The surface this antibody Fv covers on beta-lactamase HcpA, from Morganellaceae, is mostly helical, with some adjoining loops. It mixes lysines and acidic residues with aromatic and aliphatic side chains.

The target sequence is: MYYDGKGVKQDYHQAFQWFTKAADKGDATAQGLLGFMYDNGEGVRQNKPLAKKWFGKSCDNGEQAGCTMYKRLNESGY

The starting antibody is: VH: EVQLVQSGAEVKKPGASVKVSCKASGYTFILYVMHWVRQAPGQGLEWIGGISSYNGKTFYRRKFQGRVTMTADTSTSTVYMELSSLRSEDTAVYYCARDYSVETGGFAYWGQGTLVTVSS VL: DVQVTQSPSSLSASVGDRVTITCRSSQSLLDSDGINYLSWYLHKPGKAPQLLIYEASNRASGVPDRFSGSGSGTDFTLTISSLQPEDFATYYCQQSESDPYTFGQGTKVEIK

Backbone model:
């Protein structure tokens, strides 16, 4: 039986680990997703400066959503 | 603007199957689990299960295991829920729902609902 | 499975009343991350449920200040400080600490 009761939470955690590895390899989509996770504080403790940094990398690697989010956080003082 | 748009109402006979779609827009589809919740007439809300869009992993409430199948199509940002061997007590409004943020559990975004009527 | 039970099942109230609804869980909803995975919803016939409170006490975006959530562990409360005409609805608590997610049976708030 597969009941530890936390399958959904574990899936989110595994996704975070997977996105982190892809982002470290320069995947612009993964960098943007990691930025959203830090911005929202889900699966990790919220960290807006770190979110901005990941969005900036995503933007530099060609993801427009990263550029948009970088500007938004920059304008908010982060 | 997160939107979840569901397929239209269905009328089914006992023993048939129904497949309801939920098309997502306005967010990064693979980041979130899509949940399904139903409400039978005069009853409360009931969680059916969910599907992780990034790997297709499903999480079914035990009472629905063997009768429910959820799938996700990332190319169209659409989740499907199929319920088989329908009974009259499966008559309900079926909703897809997404968490407010990753892992929060607070379902902030809901589809408009799909009425499934099972009658002889 | 974690069960959540609301009280009362229904109540009658007037505009301006303070309303309190409780939710009790069969297991603690306080996760090892320090978060209580308990949400509150408002539901009106013909509409999708509306998230009011998440993580026991955080008000969702656009939800008026008259709604507040409190509690930790197994005992939780939704308070409406001054009931408005649009607040007559059925309210649900929901736990998301463990699978399967479960809802309370609902509390119907009716006009007196």
């Amino acid at each position: 039986m597969y009941y530890d009761g936390k399958g959904v939470k574990q899936d989110y955690h595994q996704a975070f680990q997977w996105f982190t590895k892809a982002a470290d390899k320069g995947d612009a989509t993964a960098q943007g997703l990691l930025g959203f996770m830090y911005d929202n504080g889900e699966g990790v403790r919220q960290n807006k400066p770190l979110a901005k940094k990941w969005f900036g990398k995503s933007c530099d690697n060609g993801e427009q959503a990263g550029c948009t989010m970088y500007k938004r956080l920059n304008e908010s003082g982060y | 603007e997160v939107q979840l748009v569901q397929s239209g109402a269905e009328v089914k006979k006992p023993g048939a199957s129904v497949k309801v779609s939920c098309k997502a827009s306005g967010y990064t589809f693979i980041l979130y689990v899509m949940h399904w919740v139903r409400q039978a007439p005069g009853q409360g809300l009931e969680w059916i299960g969910g599907i992780s869009s990034y790997n297709g992993k499903t999480f079914y409430r035990r009472k629905f295991q063997g009768r429910v199948t959820m799938t996700a199509d990332t190319s169209t940002s659409t989740v499907y829920m199929e319920l088989s061997s329908l009974r009259s007590e499966d008559t309900a409004v079926y909703y897809c729902a997404r968490d407010y943020s990753v892992e929060t559990g607070g379902f902030a975004y809901w589809g408009q609902g799909t009425l499934v009527t099972v009658s002889s | 499975d974690v069960q959540v039970t609301q009280s009362p099942s229904s109540l009658s109230a007037s505009v301006g009343d303070r309303v309190t609804i409780t939710c009790r869980s069969s297991q603690s909803l306080l996760d090892s991350d320090g978060i209580n995975y308990l949400s509150w919803y408002l539901h009106k016939p013909g509409k999708a449920p509306q998230l009011l409170i998440y993580e026991a006490s955080n008000r969702a975006s656009g939800v008026p200040d008259r709604f507040s959530g409190s509690g930790s562990g197994t005992d939780f409360t939704l308070t409406i400080s001054s009931l408005q005409p649009e607040d007559f609805a059925t309210y649900y608590c929901q736990q998301s600490e463990s699978d399967p997610y479960t809802f309370g049976q609902g509390t119907k708030v009716e006009i007196k």

Nothing here is measured: the structures and the outcomes alike are computed predictions. Numbering runs sequentially along each chain, and each mutant is compared with the parent, meaning the best design up to that point.

Is light-chain Ser96→Arg + Ser98→Tyr bad news for binding? In the parent, these CDR-L3 serines graze target Lys9 and rest against target Gly5, respectively.

Yes, predicted binding suffers, and the parent stays. The mutant cannot be placed reliably on the target, so its contacts are unknown. An arginine may be repelled by target Lys9, or the two larger side chains may crowd the loop.

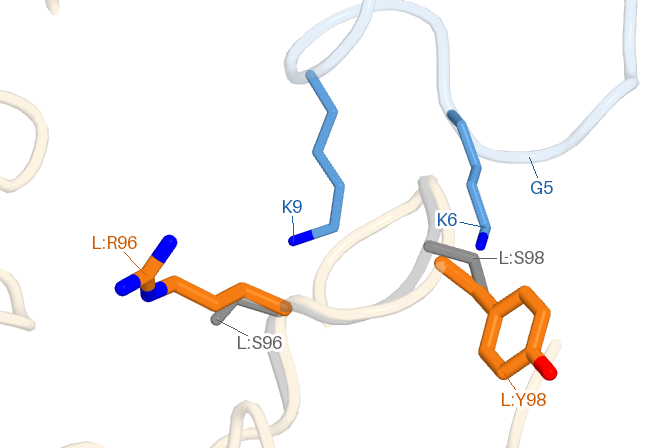
Light-chain Ser96→Arg + Ser98→Tyr is laid onto the parent's pose near target Gly5, Lys6 and Lys9, with old side chains gray, new ones orange and target residues blue. Dashes in these pictures mark polar contacts in a single prediction; only those that persist from model to model count as bonds in the text.

How does heavy-chain Tyr32→Asn + light-chain Glu97→Gln compare with the parent in affinity? The CDR-H1 tyrosine only brushes target Tyr12 and Asn40, while the CDR-L3 glutamate forms a salt bridge with target Lys6.

It is predicted to match the parent closely and is not kept. The asparagine finds no lasting partner, and the glutamine trades the salt bridge for hydrogen bonds to target Lys9. The pose shifts: heavy-chain Val33 loses target Tyr12, and at target Asp11 a salt bridge from heavy-chain Lys57 replaces a hydrogen bond from heavy-chain Ser52. Gains and losses may cancel.

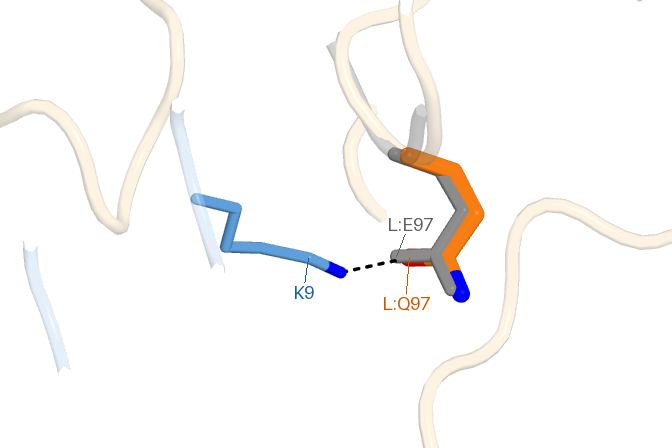
Light-chain Glu97→Gln is shown beside target Lys9, with the parent laid onto the new pose.

Does heavy-chain Ser101→His + Thr104→Tyr disrupt association with the target? Both sit in CDR-H3, where the serine skims target Asn40 and Glu42 and the threonine has no consistent contact.

No, modelled association is essentially unaffected, and the parent stays. The histidine grazes target Gly41, while the tyrosine lies against target Arg45 and hydrogen-bonds to it. That gain is perhaps offset as heavy-chain Val102 and Glu103 lose their packing with target Glu42 and Lys9, respectively.

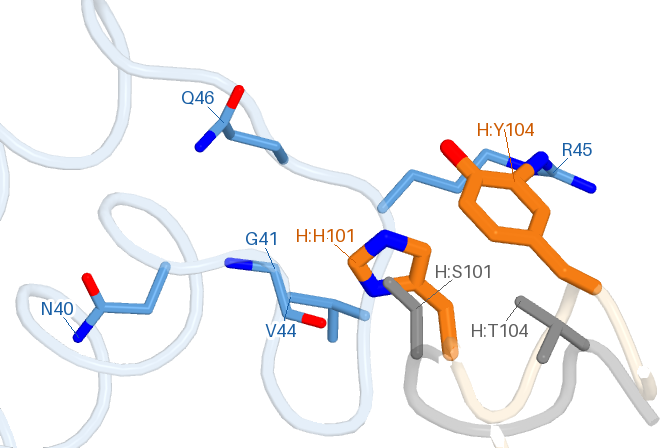
Heavy-chain Ser101→His + Thr104→Tyr is shown near target Asn40, Gly41 and Arg45, with the parent laid onto the new pose.

True or false: heavy-chain Val102→Thr + light-chain Glu97→Tyr binds about as well as the parent? The CDR-H3 valine lies against target Tyr12 and Glu42, and the glutamate pairs with target Lys6.

True, the two are predicted to bind about equally, and neither mutation is kept. The threonine makes only glancing contact with target Asn40, Gly41 and Gln46. The tyrosine leans on target Lys6 and makes backbone hydrogen bonds to target Lys6 and Lys9, which may compensate for the lost salt bridge.

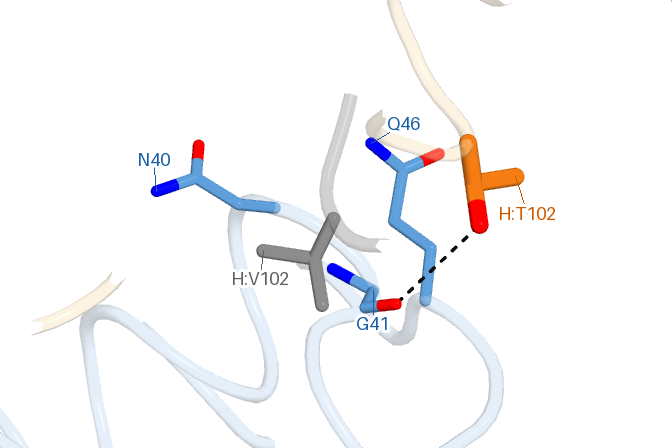
Heavy-chain Val102→Thr is shown near target Asn40, Gly41 and Gln46, with the parent laid onto the new pose.

Is heavy-chain Ile30→Gly + light-chain Glu97→Tyr bad news for binding? The CDR-H1 isoleucine covers target Phe19 and Leu33, and the glutamate still pairs with target Lys6.

Yes, binding is expected to suffer, so the parent stands. No trustworthy pose emerges. Since the same tyrosine is tolerated in the previous mutant, suspicion falls on the glycine, which removes a hydrophobic side chain and may loosen the loop, although it is not tested alone.

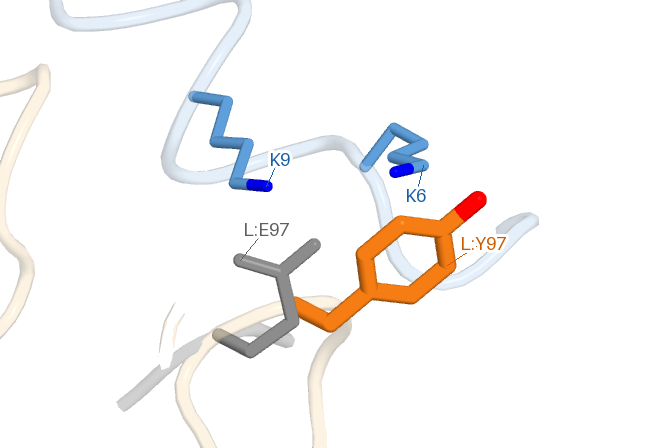
Light-chain Glu97→Tyr is shown with target Lys6 and Lys9.

How does heavy-chain Val102→Tyr + Glu103→Asn compare with the parent? In CDR-H3, the valine touches target Tyr12 and Glu42, and the glutamate touches target Lys9 and Tyr12.

It far outperforms the parent in predicted affinity, and both mutations carry forward. The new tyrosine nestles among target Tyr12, Met37, Glu42 and Gly43. Its hydroxyl hydrogen-bonds to the backbone of target Tyr12 and Phe16, and its own backbone bonds to target Glu42. The asparagine keeps the glutamate's contacts, and heavy-chain Asp99 now also presses against target Tyr12. A ring that fills space and anchors its polar tip is a plausible explanation, but the asparagine may contribute too.

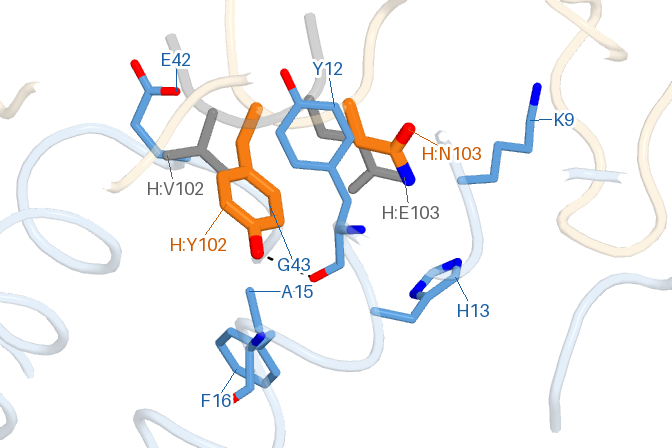
Heavy-chain Val102→Tyr + Glu103→Asn is shown among target Lys9, Tyr12, Phe16, Glu42 and Gly43.

Does heavy-chain Ser52→Ala + light-chain Asp99→Tyr disrupt association? The CDR-H2 serine hydrogen-bonds to target Asp11. The CDR-L3 aspartate touches target Val8 and hydrogen-bonds to the backbone of target Gly7 and Val8.

Yes, modelled association is severely disrupted, and the mutant is dropped. The antibody adopts a different pose in which neither new residue holds on to the target. Both mutations remove short hydrogen-bonding side chains, which probably help fix the parent's orientation.

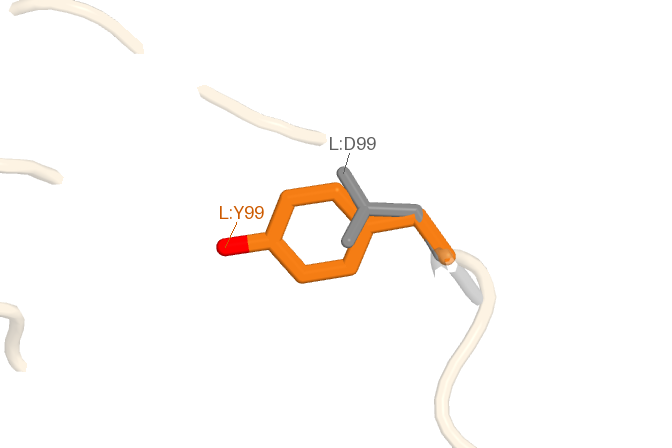
Light-chain Asp99→Tyr is shown with the parent laid onto the new pose and no target residue near enough to draw.

True or false: heavy-chain Val33→Ile + Asn103→Arg binds about as well as the parent? The CDR-H1 valine meets target Val8 and Tyr12, with a backbone hydrogen bond to the latter, and the asparagine lies against target Lys9 and Tyr12.

False; predicted binding is far worse, and the parent stays. The pose is too uncertain to supply an explanation. Isoleucine may be too large for a snug site, or arginine may be unwelcome beside target Lys9.

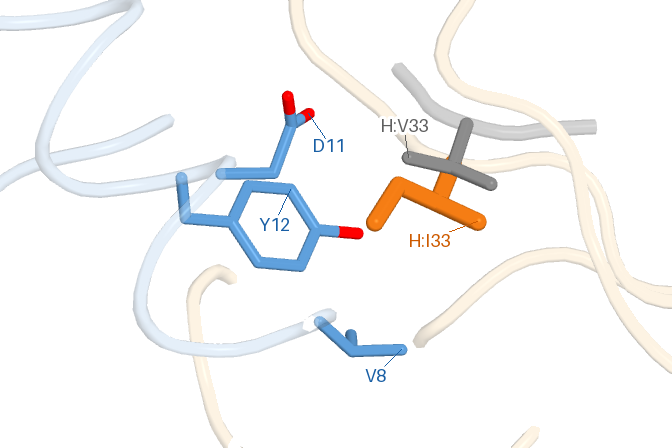
Heavy-chain Val33→Ile is shown with target Val8, Asp11 and Tyr12.

Is heavy-chain Asp99→Glu + Asn103→Phe bad news for binding? The CDR-H3 aspartate both touches and hydrogen-bonds to target Tyr12, and the asparagine contacts target Lys9 and Tyr12.

Yes, computed binding suffers, and neither mutation is kept. Glutamate preserves the aspartate's contacts, while phenylalanine lies against target Tyr12 and His13 and leaves target Lys9. That lysine loses a backbone hydrogen bond from light-chain Ser96 and gains a salt bridge with light-chain Asp31, possibly a poor exchange.

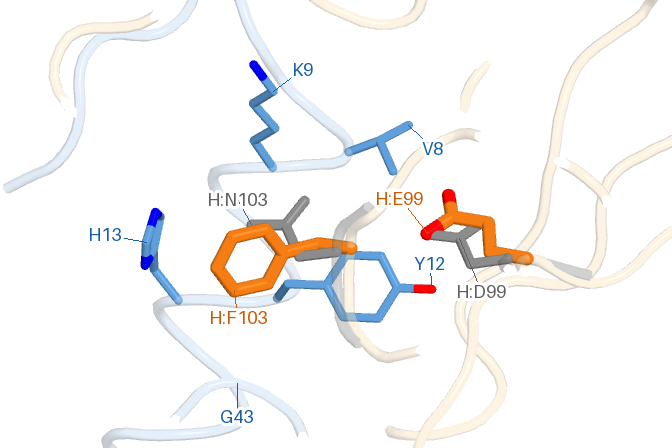
Heavy-chain Asp99→Glu + Asn103→Phe is shown near target Lys9, Tyr12 and His13.

How does heavy-chain Ser52→Gly + light-chain Ser96→Asp compare with the parent? The first serine hydrogen-bonds to target Asp11, and the second bonds through its backbone to target Lys9.

It falls far short in predicted affinity and is set aside. Glycine scarcely reaches target Asp11, although the new aspartate keeps the backbone bond. Heavy-chain Tyr102 loses its bond to target Glu42, and heavy-chain Asn103 comes away from target Lys9. These losses seem to outweigh a new contact between light-chain Ser98 and target Lys6.

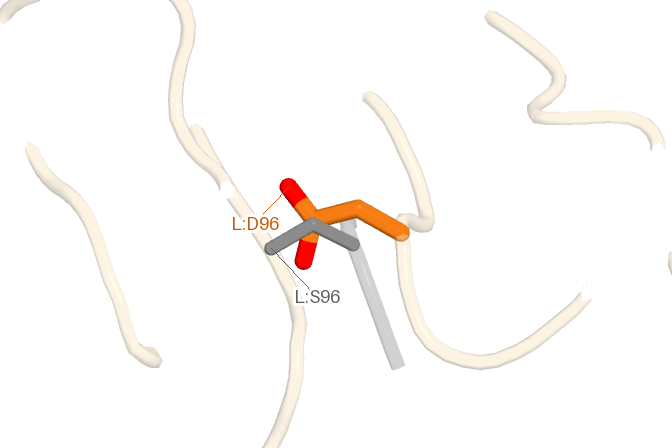
Light-chain Ser96→Asp is shown with no target residue near enough to draw.

Does heavy-chain Ser52→Phe + Asn103→Ser disrupt association? In the parent, the serine bonds to target Asp11 and the asparagine rests on target Lys9 and Tyr12.

Yes, association is predicted to weaken, so the parent stays. Phenylalanine contacts target Asp11, Tyr12 and Ala15, while the new serine keeps only target Tyr12. Target Asp11 gains a salt bridge with heavy-chain Lys57 but loses its hydrogen bonds from heavy-chain positions 52 and 55. Light-chain hydrogen bonds to target Gly7 and Lys9 also go. Added packing apparently cannot replace this polar network.

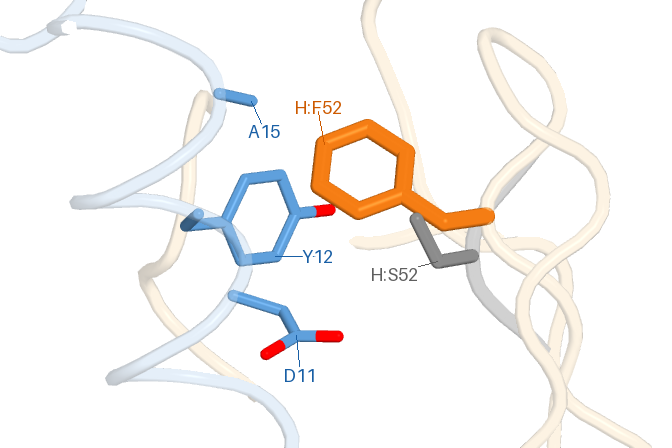
Heavy-chain Ser52→Phe is shown with target Asp11, Tyr12 and Ala15.

True or false: heavy-chain His35→Tyr + Tyr54→Phe binds about as well as the parent? The CDR-H1 histidine just reaches target Val8, and the CDR-H2 tyrosine lies across target Ala15, Trp18 and Phe19.

False; the mutant is predicted to bind better and becomes the parent. The longer tyrosine side chain settles against target Val8, and phenylalanine keeps the same hydrophobic partners without a hydroxyl. Closer packing, a lower cost of shedding water, or both could account for the gain.

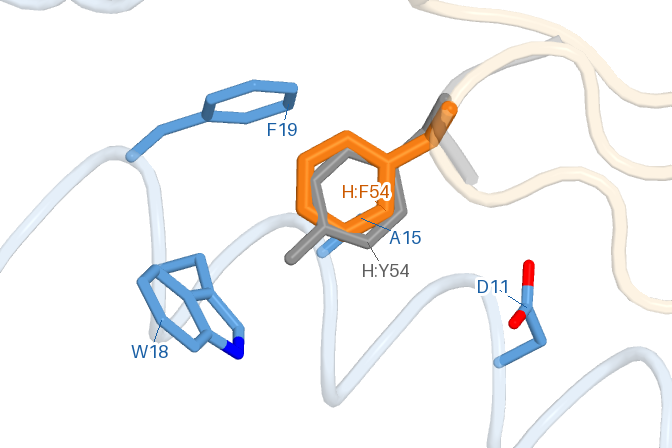
Heavy-chain Tyr54→Phe is shown with target Asp11, Ala15, Trp18 and Phe19.

Is heavy-chain Val33→Ile + Ser52→Thr bad news for binding? The valine touches target Tyr12 and bonds to it through the backbone, while the serine bonds to target Asp11.

Yes, predicted binding suffers greatly, and the parent stands. There is no dependable pose to inspect. Each mutation adds just one carbon, so the result suggests little spare room near target Asp11 and Tyr12, without showing which mutation is responsible.

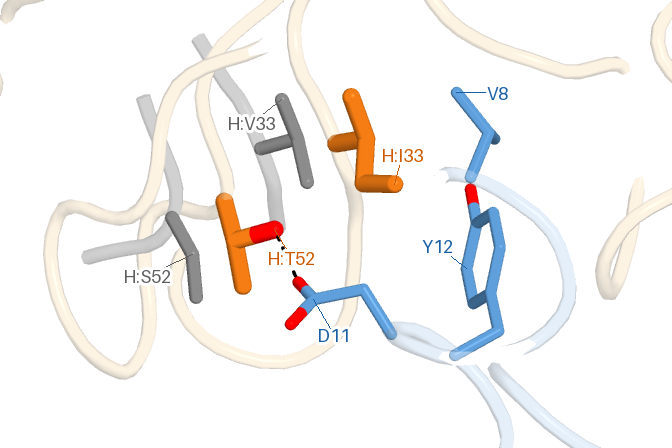
Heavy-chain Val33→Ile + Ser52→Thr is shown with target Val8, Asp11 and Tyr12.

How does heavy-chain Phe59→Leu + light-chain Tyr37→Phe compare with the parent? The CDR-H2 phenylalanine spans target Gly7, Val8 and Asp11, and the CDR-L1 tyrosine lies along target Lys9.

Its modelled affinity falls far short, and it is not kept. The antibody sits differently, with the leucine lacking a stable contact and the new phenylalanine against target Trp18. The flat heavy-chain ring, the light-chain hydroxyl, or both may be needed for the parent's pose.

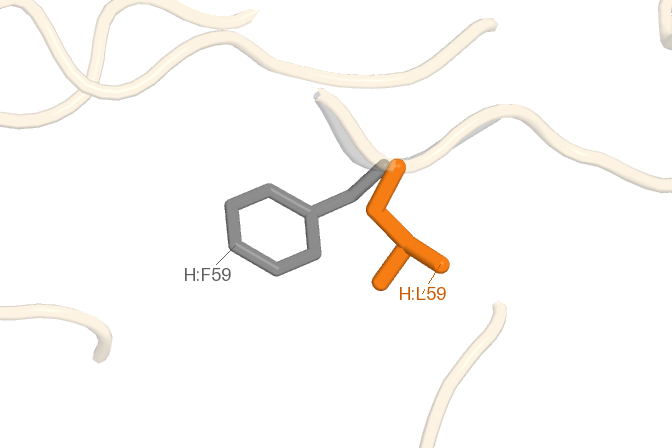
Heavy-chain Phe59→Leu is shown with the parent laid onto the new pose and no target residue near enough to draw.

Does heavy-chain Tyr32→Phe + Ser101→Val disrupt association? In this parent, the tyrosine hydrogen-bonds to target Glu42, which the serine lightly brushes.

Yes, predicted association is badly disrupted, and the parent stays. Phenylalanine touches target Glu42 but has no hydroxyl to offer it, and valine makes no lasting contact. Heavy-chain Tyr102 also loses its hold on that glutamate. Removing polar groups around a carboxylate is a likely cost. The earlier neutral mutant lacking heavy-chain Tyr32 comes from a parent without this hydrogen bond, which may explain the difference.

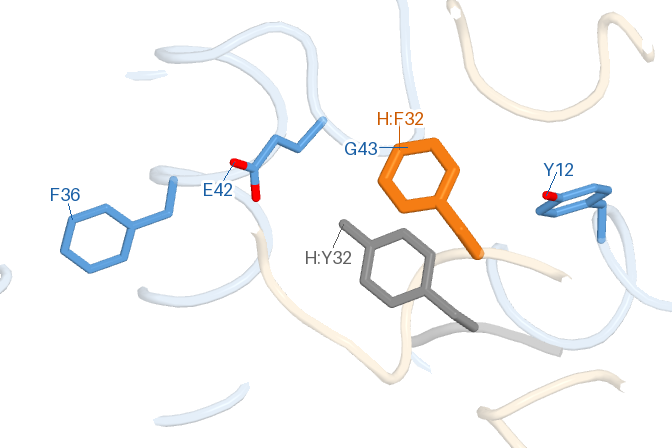
Heavy-chain Tyr32→Phe is shown with target Tyr12, Phe36, Glu42 and Gly43.

True or false: heavy-chain Ser52→Leu + Phe54→Tyr binds about as well as the parent? The serine bonds to target Asp11, and the phenylalanine covers target Ala15, Trp18 and Phe19.

False; computed binding is far worse, and the mutant is dropped. The restored tyrosine keeps the same partners. Leucine presses against target Asp11 without a hydrogen bond, and heavy-chain Asn55 loses its bond there too, although heavy-chain Lys57 forms a salt bridge. Placing a hydrocarbon against that charge probably hurts, and the returning hydroxyl may add to the cost.

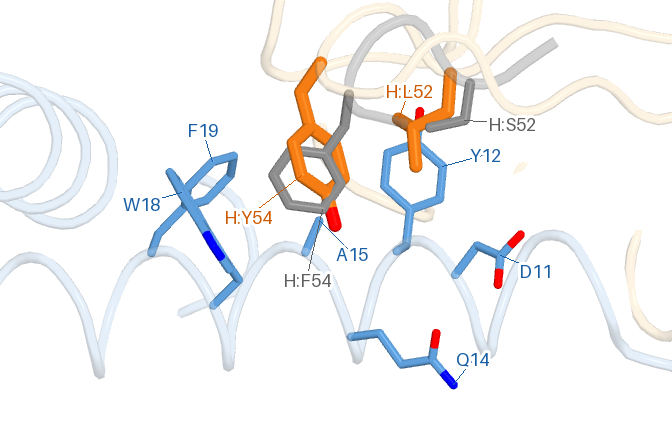
Heavy-chain Ser52→Leu + Phe54→Tyr is shown near target Asp11, Ala15, Trp18 and Phe19.

Is heavy-chain Thr28→Ile + light-chain Ser98→Lys bad news for binding? The CDR-H1 threonine touches target Leu33, and the CDR-L3 serine touches target Gly5.

No, it is good news: predicted binding rises, and both mutations are kept. Isoleucine reaches target Leu33 and Phe36, while lysine lies along target Gly5 and Lys6. Heavy-chain Ile30 and light-chain Asp99 give up packing with target Phe19 and Val8, respectively. Broader coverage at one or both edges of the site presumably outweighs those losses.

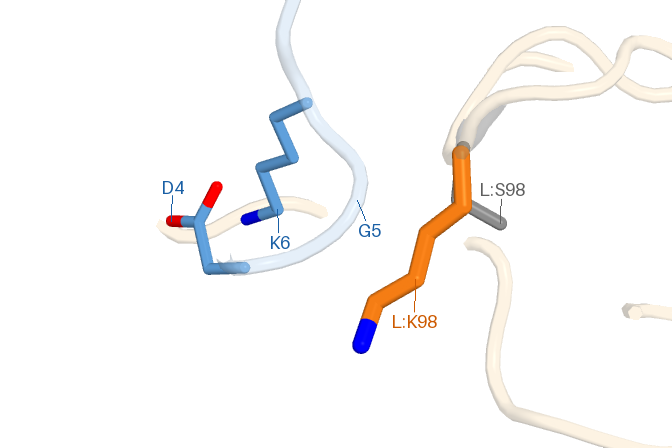
Light-chain Ser98→Lys is shown with target Asp4, Gly5 and Lys6.

How does heavy-chain Tyr102→Trp + light-chain Tyr37→Trp compare with the parent? The first tyrosine sits among target Tyr12, Met37, Glu42 and Gly43 and bonds to the backbone of target Tyr12 and Phe16. The second rests on target Lys9.

It falls far short in predicted affinity, and the parent stays. The heavy-chain tryptophan keeps the packing and adds target Phe16, but the hydroxyl's hydrogen bonds are gone. The light-chain tryptophan still meets target Lys9, which loses its contacts with heavy-chain Asn103 and light-chain Ser96. The salt bridge from light-chain Asp31 to target Lys6 also breaks. The larger rings seem to cost more in polar contacts than they return in packing.

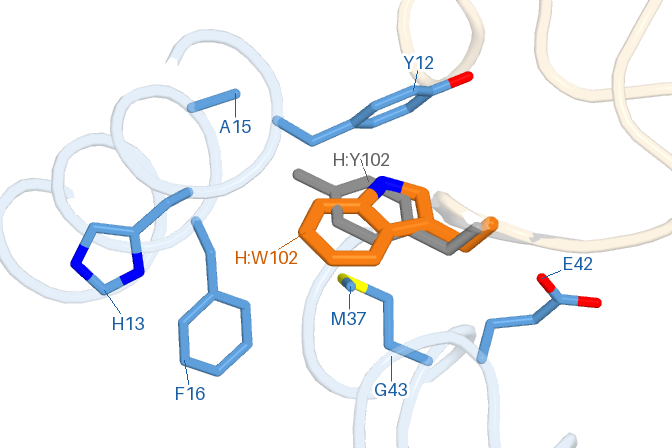
Heavy-chain Tyr102→Trp is shown among target Tyr12, Phe16, Met37, Glu42 and Gly43.

The best design overall carries heavy-chain Thr28→Ile + His35→Tyr + Tyr54→Phe + Val102→Tyr + Glu103→Asn and light-chain Ser98→Lys. It is predicted to bind far better than the starting antibody, and its interface is modelled with confidence.

Its sequence is: VH: EVQLVQSGAEVKKPGASVKVSCKASGYIFILYVMYWVRQAPGQGLEWIGGISSFNGKTFYRRKFQGRVTMTADTSTSTVYMELSSLRSEDTAVYYCARDYSYNTGGFAYWGQGTLVTVSS VL: DVQVTQSPSSLSASVGDRVTITCRSSQSLLDSDGINYLSWYLHKPGKAPQLLIYEASNRASGVPDRFSGSGSGTDFTLTISSLQPEDFATYYCQQSEKDPYTFGQGTKVEIK

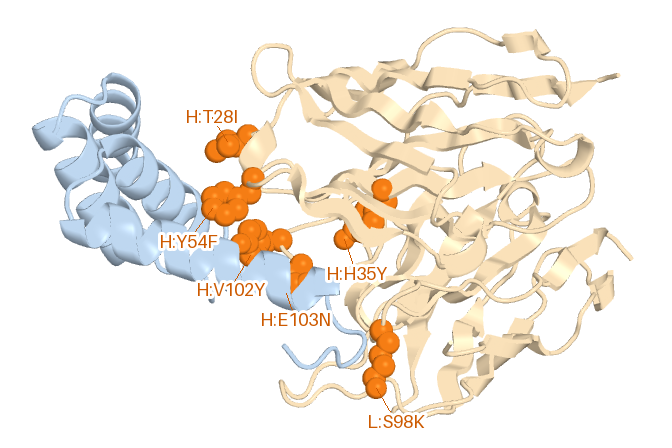
The whole final complex is shown with the target pale blue, the antibody pale orange and the side chains that differ from the start as orange spheres.

Because the mutations come in pairs, what this target wants at any single position is an inference. At the center, the predictions favor surrounding target Tyr12 with heavy-chain Val33, Asp99, Tyr102 and Asn103. Heavy-chain position 102 suits a ring with a hydroxyl that reaches the target backbone, while heavy-chain Tyr32 supplies a hydrogen bond to target Glu42. Target Asp11 is best met by small polar side chains, heavy-chain Ser52 and Asn55.

On the nonpolar surfaces, the predictions favor hydrophobic partners: heavy-chain Ile28 and Leu31 at target Leu33 and Phe36, heavy-chain Phe54 at target Ala15, Trp18 and Phe19, and the rings of heavy-chain Tyr35 and Phe59 at target Val8. The target stretch from Gly5 to Lys9 pairs with light-chain Asp31 and Glu97 for salt bridges, light-chain Asp99 for bonds to its backbone, and light-chain Tyr37 and Lys98 for packing. Of these, light-chain position 97 appears to tolerate neutral replacements.

The predictions disfavor every mutant that replaces heavy-chain Ser52 or light-chain Ser96 or Tyr37, or that enlarges heavy-chain Val33. They also argue against cutting heavy-chain Ile30 to glycine, stripping hydroxyls from around target Glu42, and trading well-placed hydrogen bonds for bulk.